The target is a COQ9 family protein from Rickettsiales.

Target sequence: MTENIEDLKKKILFSVLEILPYEKFDGNIISKACKNINIQKEYSNLLFPNGRIEVLEFFRDYIDEIMLRRINKELVNIKSITAKIYESIKIRLEILDIHRIIIPKIISFYSMPWNHFKLYPYTWKSMNLIWRIAGGDKSTDFNYYTKRGLLTGVYWSTIVYWLQDESLNYQSTHDFLQRELNLIVKIGIKLANK

Starting minibinder sequence: SKRKLTKEEQKIKNDILGVLFAITFAGIGYYFMEGKDKVSDKDLKEIKDILDELEKIAEEIKKIVPDDDEVLNIYLNFLYKFKDELN

Modelled complex:
Amino acid sequence: MTENIEDLKKKILFSVLEILPYEKFDGNIISKACKNINIQKEYSNLLFPNGRIEVLEFFRDYIDEIMLRRINKELVNIKSITAKIYESIKIRLEILDIHRIIIPKIISFYSMPWNHFKLYPYTWKSMNLIWRIAGGDKSTDFNYYTKRGLLTGVYWSTIVYWLQDESLNYQSTHDFLQRELNLIVKIGIKLANK
Amino acid sequence: SKRKLTKEEQKIKNDILGVLFAITFAGIGYYFMEGKDKVSDKDLKEIKDILDELEKIAEEIKKIVPDDDEVLNIYLNFLYKFKDELN
């Protein structure tokens, strides 16, 4: 039963992703996605009762699942914390590139006043996963939140840079990400010594 | 005629904006993730002072880039929304 529910949520998610380039990301998008795959629209309210927020959280979880598998397979030999974070975000961008055309609609959704501060917990979960895998997880209140906040900021500036990048294989984005990670390591050390 | 940043100037501008994003999001994370009721008046003042300095830097960048610079406009939206929240 749980597998059937998750499979159905995935079908609805993929239908949302398929129609979103041609539709507004509004309160009707999930119902339209259900119609597109011949599922009763009542499943939109049953499976995603908080609407678009839950669809985006499910999308993040789907991306996180793929990202974690690739990190665990491809980055096992990387010992540097910073290098592992860099490669993890690169992997995430490669996964997101499949869905690049809809990323601006996610940014627009979180630009609305009601949703603005929900972007942080939405992204923080993924950045927390990256920090835990890289082995940089420590339990001080200030360092814990500051490291994840800094990484969240670098992540979104990298996304914005990436969406405008016309370089071959996004090399300019990768170079930007590396420079920013080097800078925030210095900032994080300075804040920890405060 | 339009203002032209060299490729090197664009790189430096974007690198600076990346740092502004990082610091602003560190403040947002601290303020919202521990619960805003637990942020001391001292910490709140420090956050406000830091955001004021970031605003000064962003406004200097605004003077030299096109009005439709997407990276800067997205940053300013987050910055001003956070400053409004702290008031």

All the structures and binding effects described here are computed predictions, not measurements.

## Design 1: E70Q

Problem: Estimate whether the binder swap E70Q improves, impairs, or maintains binding.

Solution: Predicted binding stays about level with the start. Glu70, on the binder's helix 3, hydrogen-bonds to the target's Gln164, while the neutral glutamine simply rests against it. Neither that bond nor the negative charge seems to count for much, and the starting design stays in place.

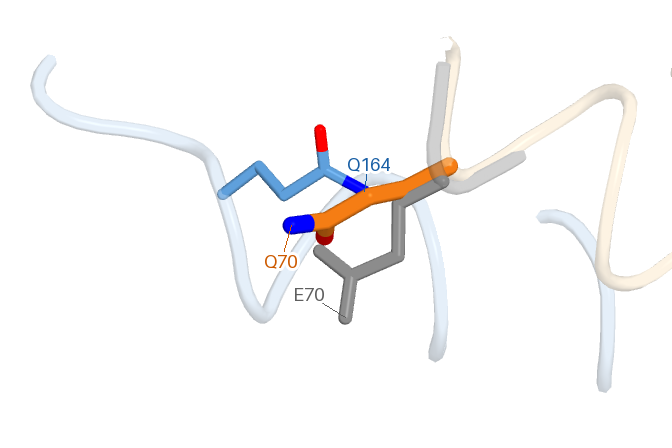
E70Q beside target Gln164, with the old side chain in gray, the new one in orange and the target's residues in blue. In every panel, a dashed line is a polar contact in that particular model; a bond that most other predictions lack is treated as absent in the text.

## Design 2: F21T

Problem: F21T would impair recognition of the target. True?

Solution: Not true; predicted recognition stays steady. Phe21, on the binder's helix 1, lies against the target's Gly153 and Ser157, and the smaller threonine reaches both. The aromatic ring appears dispensable here, but removing it brings no gain, so Phe21 stays.

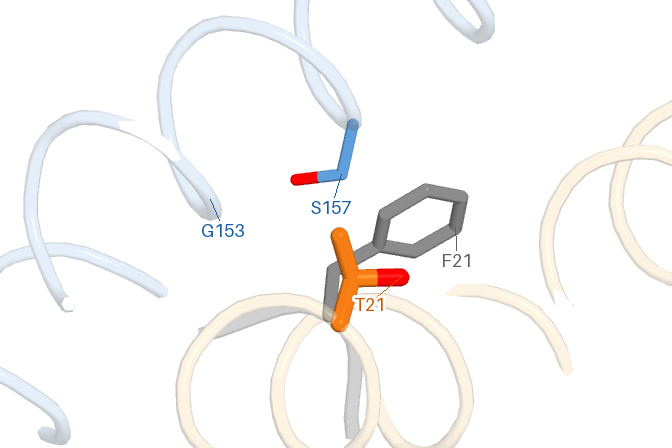
F21T next to the target's Gly153 and Ser157.

## Design 3: F82W

Problem: What does F82W do to binding?

Solution: It weakens predicted binding and is dropped. The binder's Phe82, on helix 3, meets the target's Phe117 in an aromatic pairing. Tryptophan's larger ring system may fit that spot poorly, though the modelled complex is too uncertain to show how.

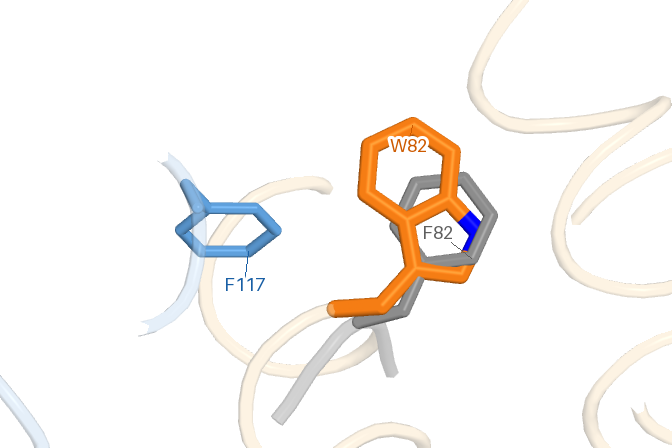
F82W alongside the target's Phe117.

## Design 4: D15Y and A26I

Problem: Estimate whether D15Y and A26I together improve, impair, or maintain binding.

Solution: They are predicted to impair it severely, and neither is kept. On the binder's helix 1, Asp15 forms a salt bridge with target Arg179, and Ala26 sits against target Leu150. Tyrosine gives up the charge behind that bridge, and both swaps add bulk. The variant cannot be placed reliably on the target, and the blame cannot be assigned to either swap alone.

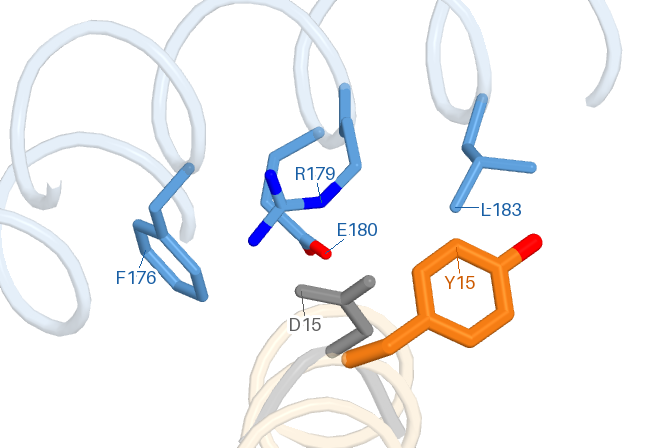
D15Y laid onto the earlier design's pose, near target Phe176, Arg179, Glu180 and Leu183.

## Design 5: G18N

Problem: G18N would impair recognition of the target. True?

Solution: True; predicted recognition falls sharply, so glycine stays. Gly18, on the binder's helix 1, only grazes the target's Ser157, Phe176 and Glu180. The asparagine variant yields no trustworthy bound structure. A plausible reading is that the helix runs too close to the target here to accommodate a polar side chain of that size.

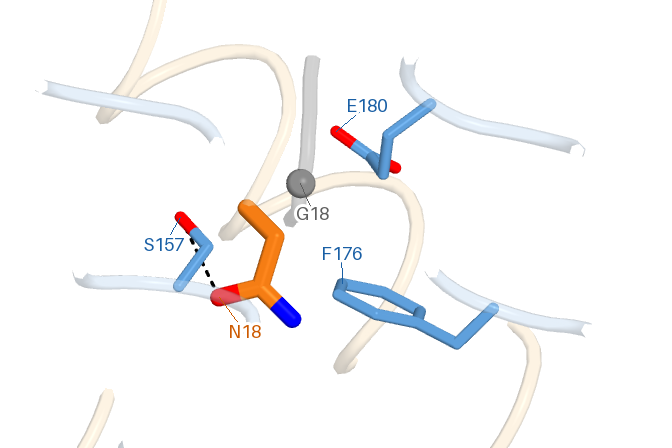
G18N among the target's Ser157, Phe176 and Glu180.

## Design 6: D15P

Problem: What does D15P do to binding?

Solution: It greatly weakens computed binding and is discarded. The binder's Asp15 pairs with target Arg179, although it also lies near the like-charged target Glu180. Proline cannot form the salt bridge, and it lacks the backbone NH that a helix uses for hydrogen bonding. Either could explain the loss, but the new contacts are unresolved.

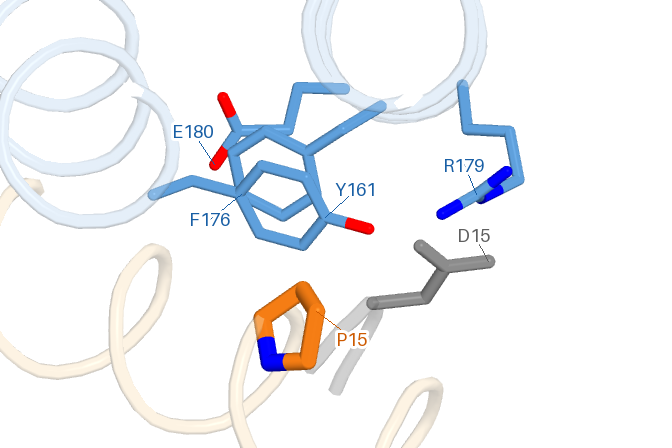
D15P with the target's Tyr161, Phe176, Arg179 and Glu180.

## Design 7: F25G

Problem: Estimate whether F25G improves, impairs, or maintains binding.

Solution: It is expected to impair binding, so Phe25 stays. This ring on the binder's helix 1 covers the target's Leu119, Tyr120, Thr152 and Gly153. No dependable arrangement emerges for the variant, but glycine probably leaves that largely nonpolar patch uncovered and may loosen the helix too.

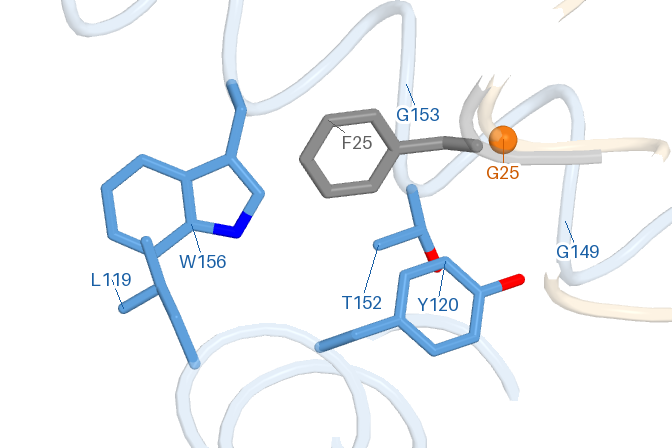
F25G facing the target's Leu119, Tyr120, Gly149, Thr152, Gly153 and Trp156.

## Design 8: F78I

Problem: F78I would impair recognition of the target. True?

Solution: Not true; modelled recognition is about the same. Phe78, on the binder's helix 3, touches target His116 and Leu119, whereas isoleucine reaches only His116. Meanwhile, binder Lys81 gains a hydrogen bond to the backbone of target Ser111, which may offset the loss. The swap is not carried forward.

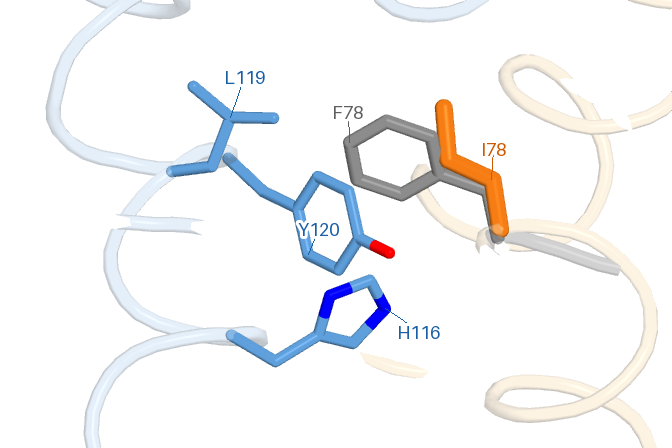
F78I near the target's His116, Leu119 and Tyr120.

## Design 9: F32I

Problem: What does F32I do to binding?

Solution: Nothing notable; predicted binding holds steady. At position 32 on the binder's helix 1, phenylalanine and isoleucine both lean on the target's Phe117, suggesting that a nonpolar side chain can do this job without a ring. The start remains the best design so far.

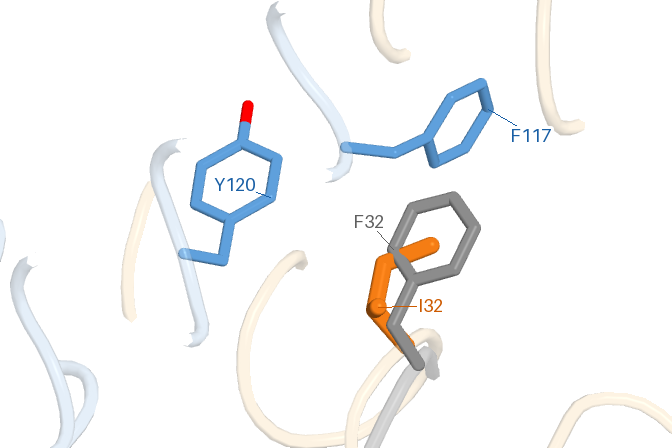
F32I beside the target's Phe117 and Tyr120.

## Design 10: A22N

Problem: Estimate whether A22N improves, impairs, or maintains binding.

Solution: The prediction is a large impairment, so alanine stays. Ala22, on the binder's helix 1, tucks against the target's Leu150. Asparagine is larger and needs hydrogen-bond partners that a leucine side chain cannot supply. That mismatch is a likely cause, although the variant's position on the target is uncertain.

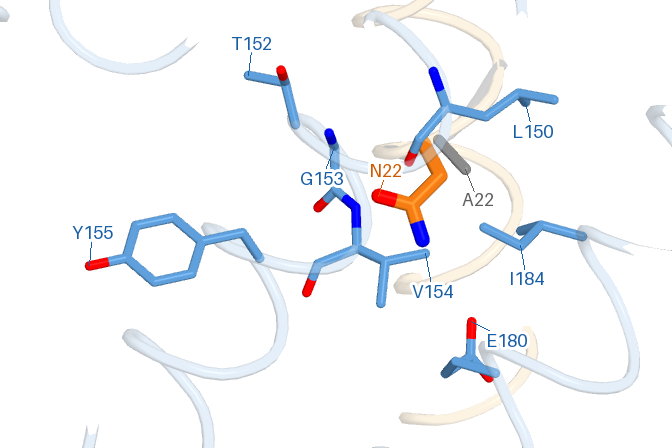
A22N laid onto the earlier design's pose, among target residues including Leu150, Gly153, Val154, Glu180 and Ile184.

## Design 11: G29W

Problem: G29W would impair recognition of the target. True?

Solution: True, recognition is predicted to suffer, and the swap is set aside. Gly29, on the binder's helix 1, makes only glancing contact with the target's Tyr120. Tryptophan's fused rings may be the wrong size or shape for the space available, but there is no reliable model of the variant to confirm this.

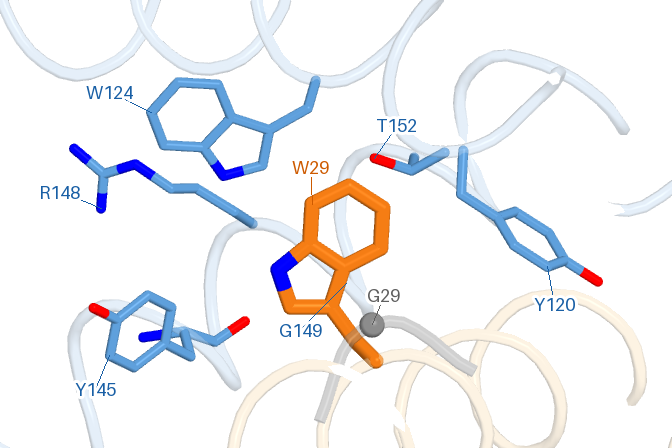
G29W with the target's Tyr120, Trp124, Tyr145, Arg148, Gly149 and Thr152.

## Design 12: E34K

Problem: What does E34K do to binding?

Solution: It greatly strengthens predicted binding, making this the best design so far. Position 34, on the binder's helix 1, rests against target Tyr145 before and after. New contacts appear elsewhere: binder Phe25 with target Trp156, binder Ala26 with target Thr146, and binder Phe32 with target Tyr120. A positive charge may suit the nearby target Asp141 better than a negative one, but no salt bridge is modelled, and lysine's own contacts do not explain the gain.

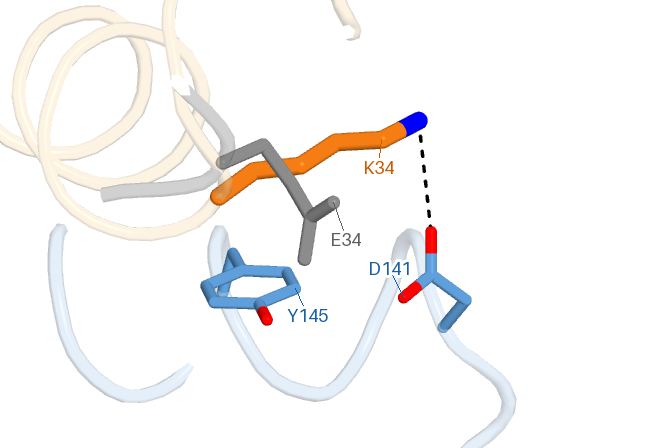
E34K near the target's Asp141 and Tyr145.

## Design 13: M33L

Problem: With Lys34 now in the binder, estimate whether M33L improves, impairs, or maintains binding.

Solution: It impairs computed binding, so Met33 stays. From the binder's helix 1, methionine stretches across the target's Tyr120, Pro121, Trp124 and Tyr145. Leucine keeps only Trp124 and Tyr145, and binder Phe78 also loses touch with target Tyr120. A long, flexible chain seems to follow this ring-lined surface better than a shorter, branched one.

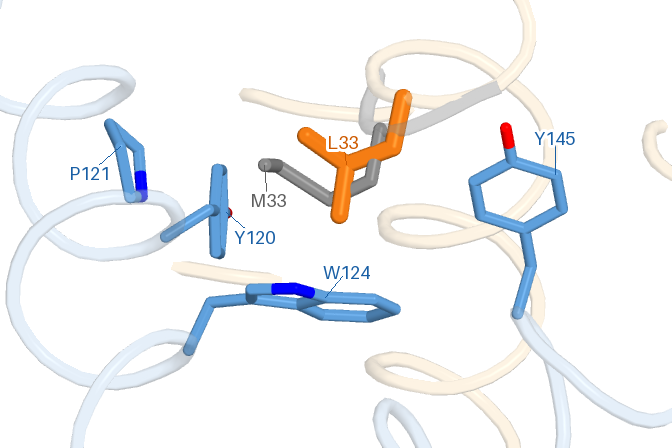
M33L among the target's Tyr120, Pro121, Trp124 and Tyr145.

## Design 14: G29F

Problem: G29F would impair recognition of the target. True?

Solution: Not true; predicted recognition improves greatly, giving a new best design so far. In the E34K design, binder Gly29 just brushes target Trp124 and Tyr145. Phenylalanine settles against the target's Tyr120, Thr123, Trp124, Arg148, Gly149 and Thr152.

Filling this hollow apparently outweighs the lost contacts of binder Phe25 with target Trp156 and binder Phe78 with target Tyr120. Tryptophan's poorer showing suggests that the space suits a single ring, although that swap was tried without E34K.

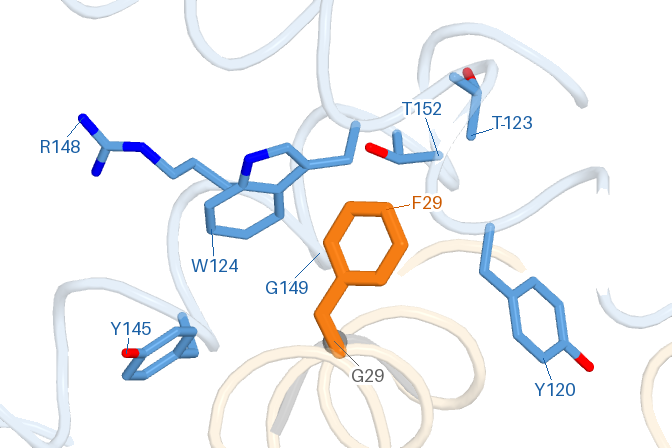
G29F with the target's Tyr120, Thr123, Trp124, Tyr145, Arg148, Gly149 and Thr152.

## Design 15: E70L and V71M

Problem: What do E70L and V71M together do to binding?

Solution: They strengthen predicted binding, and both join the best design so far. On the binder's helix 3, Glu70 by now hardly reaches target Gln164, whereas leucine lies against both that residue and target Val160. Binder Val71 touches only Val160, while methionine extends to the target's Ser157 and Tyr161 as well.

Elsewhere, binder Phe21 picks up target Trp156, and binder Lys81 hydrogen-bonds to the backbone of target Ser111. Broader nonpolar coverage probably helps, but neither swap can take the credit alone.

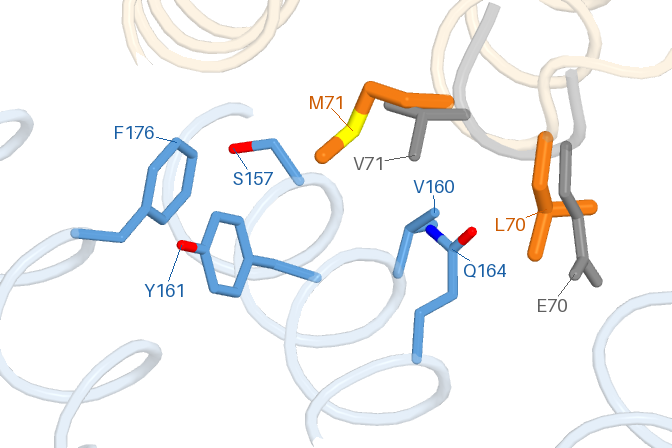
V71M and E70L beside the target's Ser157, Val160, Tyr161, Gln164 and Phe176.

## Design 16: D15N and F32R

Problem: Estimate whether D15N and F32R together improve, impair, or maintain binding.

Solution: They are expected to impair it, and both are dropped. On the binder's helix 1, Asn15 trades the salt bridge to target Arg179 for a hydrogen bond. Binder Arg32 still meets target Phe117 and Tyr120, but brings a charge to that aromatic patch.

The binder's Phe25 regains target Trp156, while its Lys11, Val19 and Phe29 lose their packing against target Arg179, Leu183 and Thr123, respectively. Either swap, or both, could be responsible for the decline.

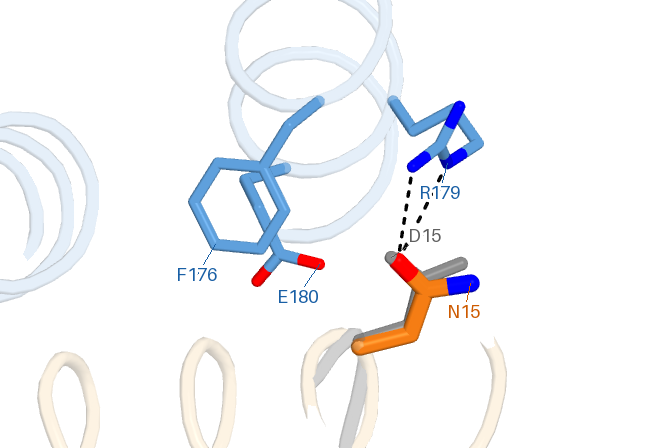
D15N near the target's Phe176, Arg179 and Glu180.

## Design 17: A26V

Problem: A26V would impair recognition of the target. True?

Solution: Not true; computed recognition stays about level, and alanine is retained. Ala26, on the binder's helix 1, touches target Thr146 and Leu150, and valine adds target Gly149. Binder Phe25 gains target Trp156, while binder Tyr30 loses target Thr146. These changes seem to cancel out.

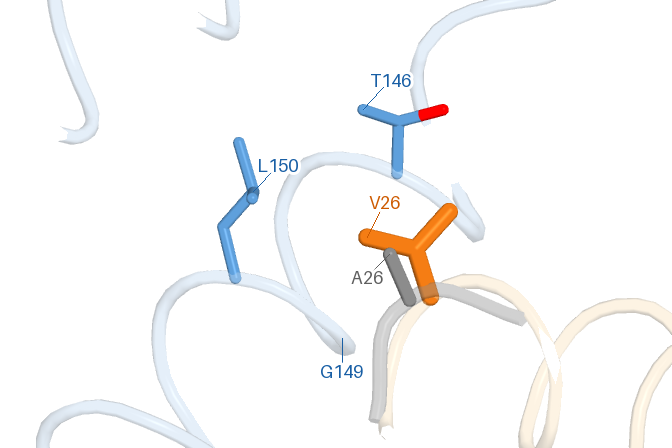
A26V next to the target's Thr146, Gly149 and Leu150.

## What this target wants from a binder

The best design overall is design 15, which carries G29F, E34K, E70L and V71M. It is predicted to bind far better than the start, and its interface is modelled with confidence.

Final sequence: SKRKLTKEEQKIKNDILGVLFAITFAGIFYYFMKGKDKVSDKDLKEIKDILDELEKIAEEIKKIVPDDDLMLNIYLNFLYKFKDELN

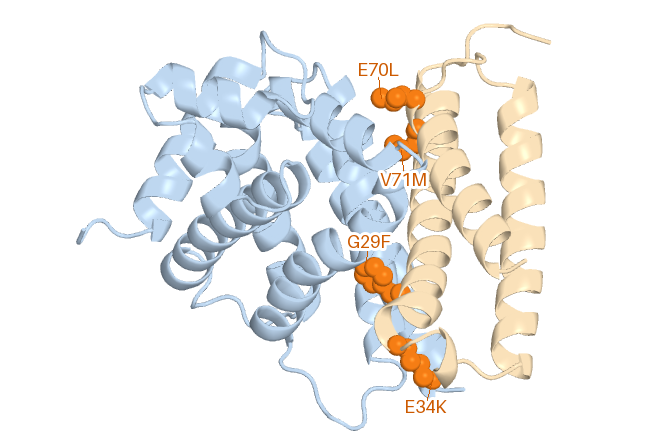
The whole final complex, with the target in pale blue, the binder in pale orange and the side chains that differ from the start as orange spheres.

The predictions favor a mostly nonpolar face on the binder's helix 1, with large side chains where the target leaves room. Binder Phe25 and Phe29 cover the region around target Tyr120, Gly149 and Thr152, and the flexible binder Met33 spans the neighboring rings. Other binder positions seem to need small residues: glycine at 18, alanine at 22, and alanine or valine at 26.

For charge, the predictions favor binder Asp15 opposite target Arg179, and lysine over glutamate at binder position 34. On the binder's helix 3, they favor Leu70 and Met71 as a pair around target Val160. The binder's rings at 21, 32 and 78 look more negotiable, since the starting design tolerates threonine at the first and isoleucine at either of the others.

The binder swaps to avoid, on these predictions, are asparagine at 18 or 22, proline at 15, glycine at 25, leucine at 33, and tryptophan at 29 or 82. The combinations of D15Y with A26I and D15N with F32R are disfavored too.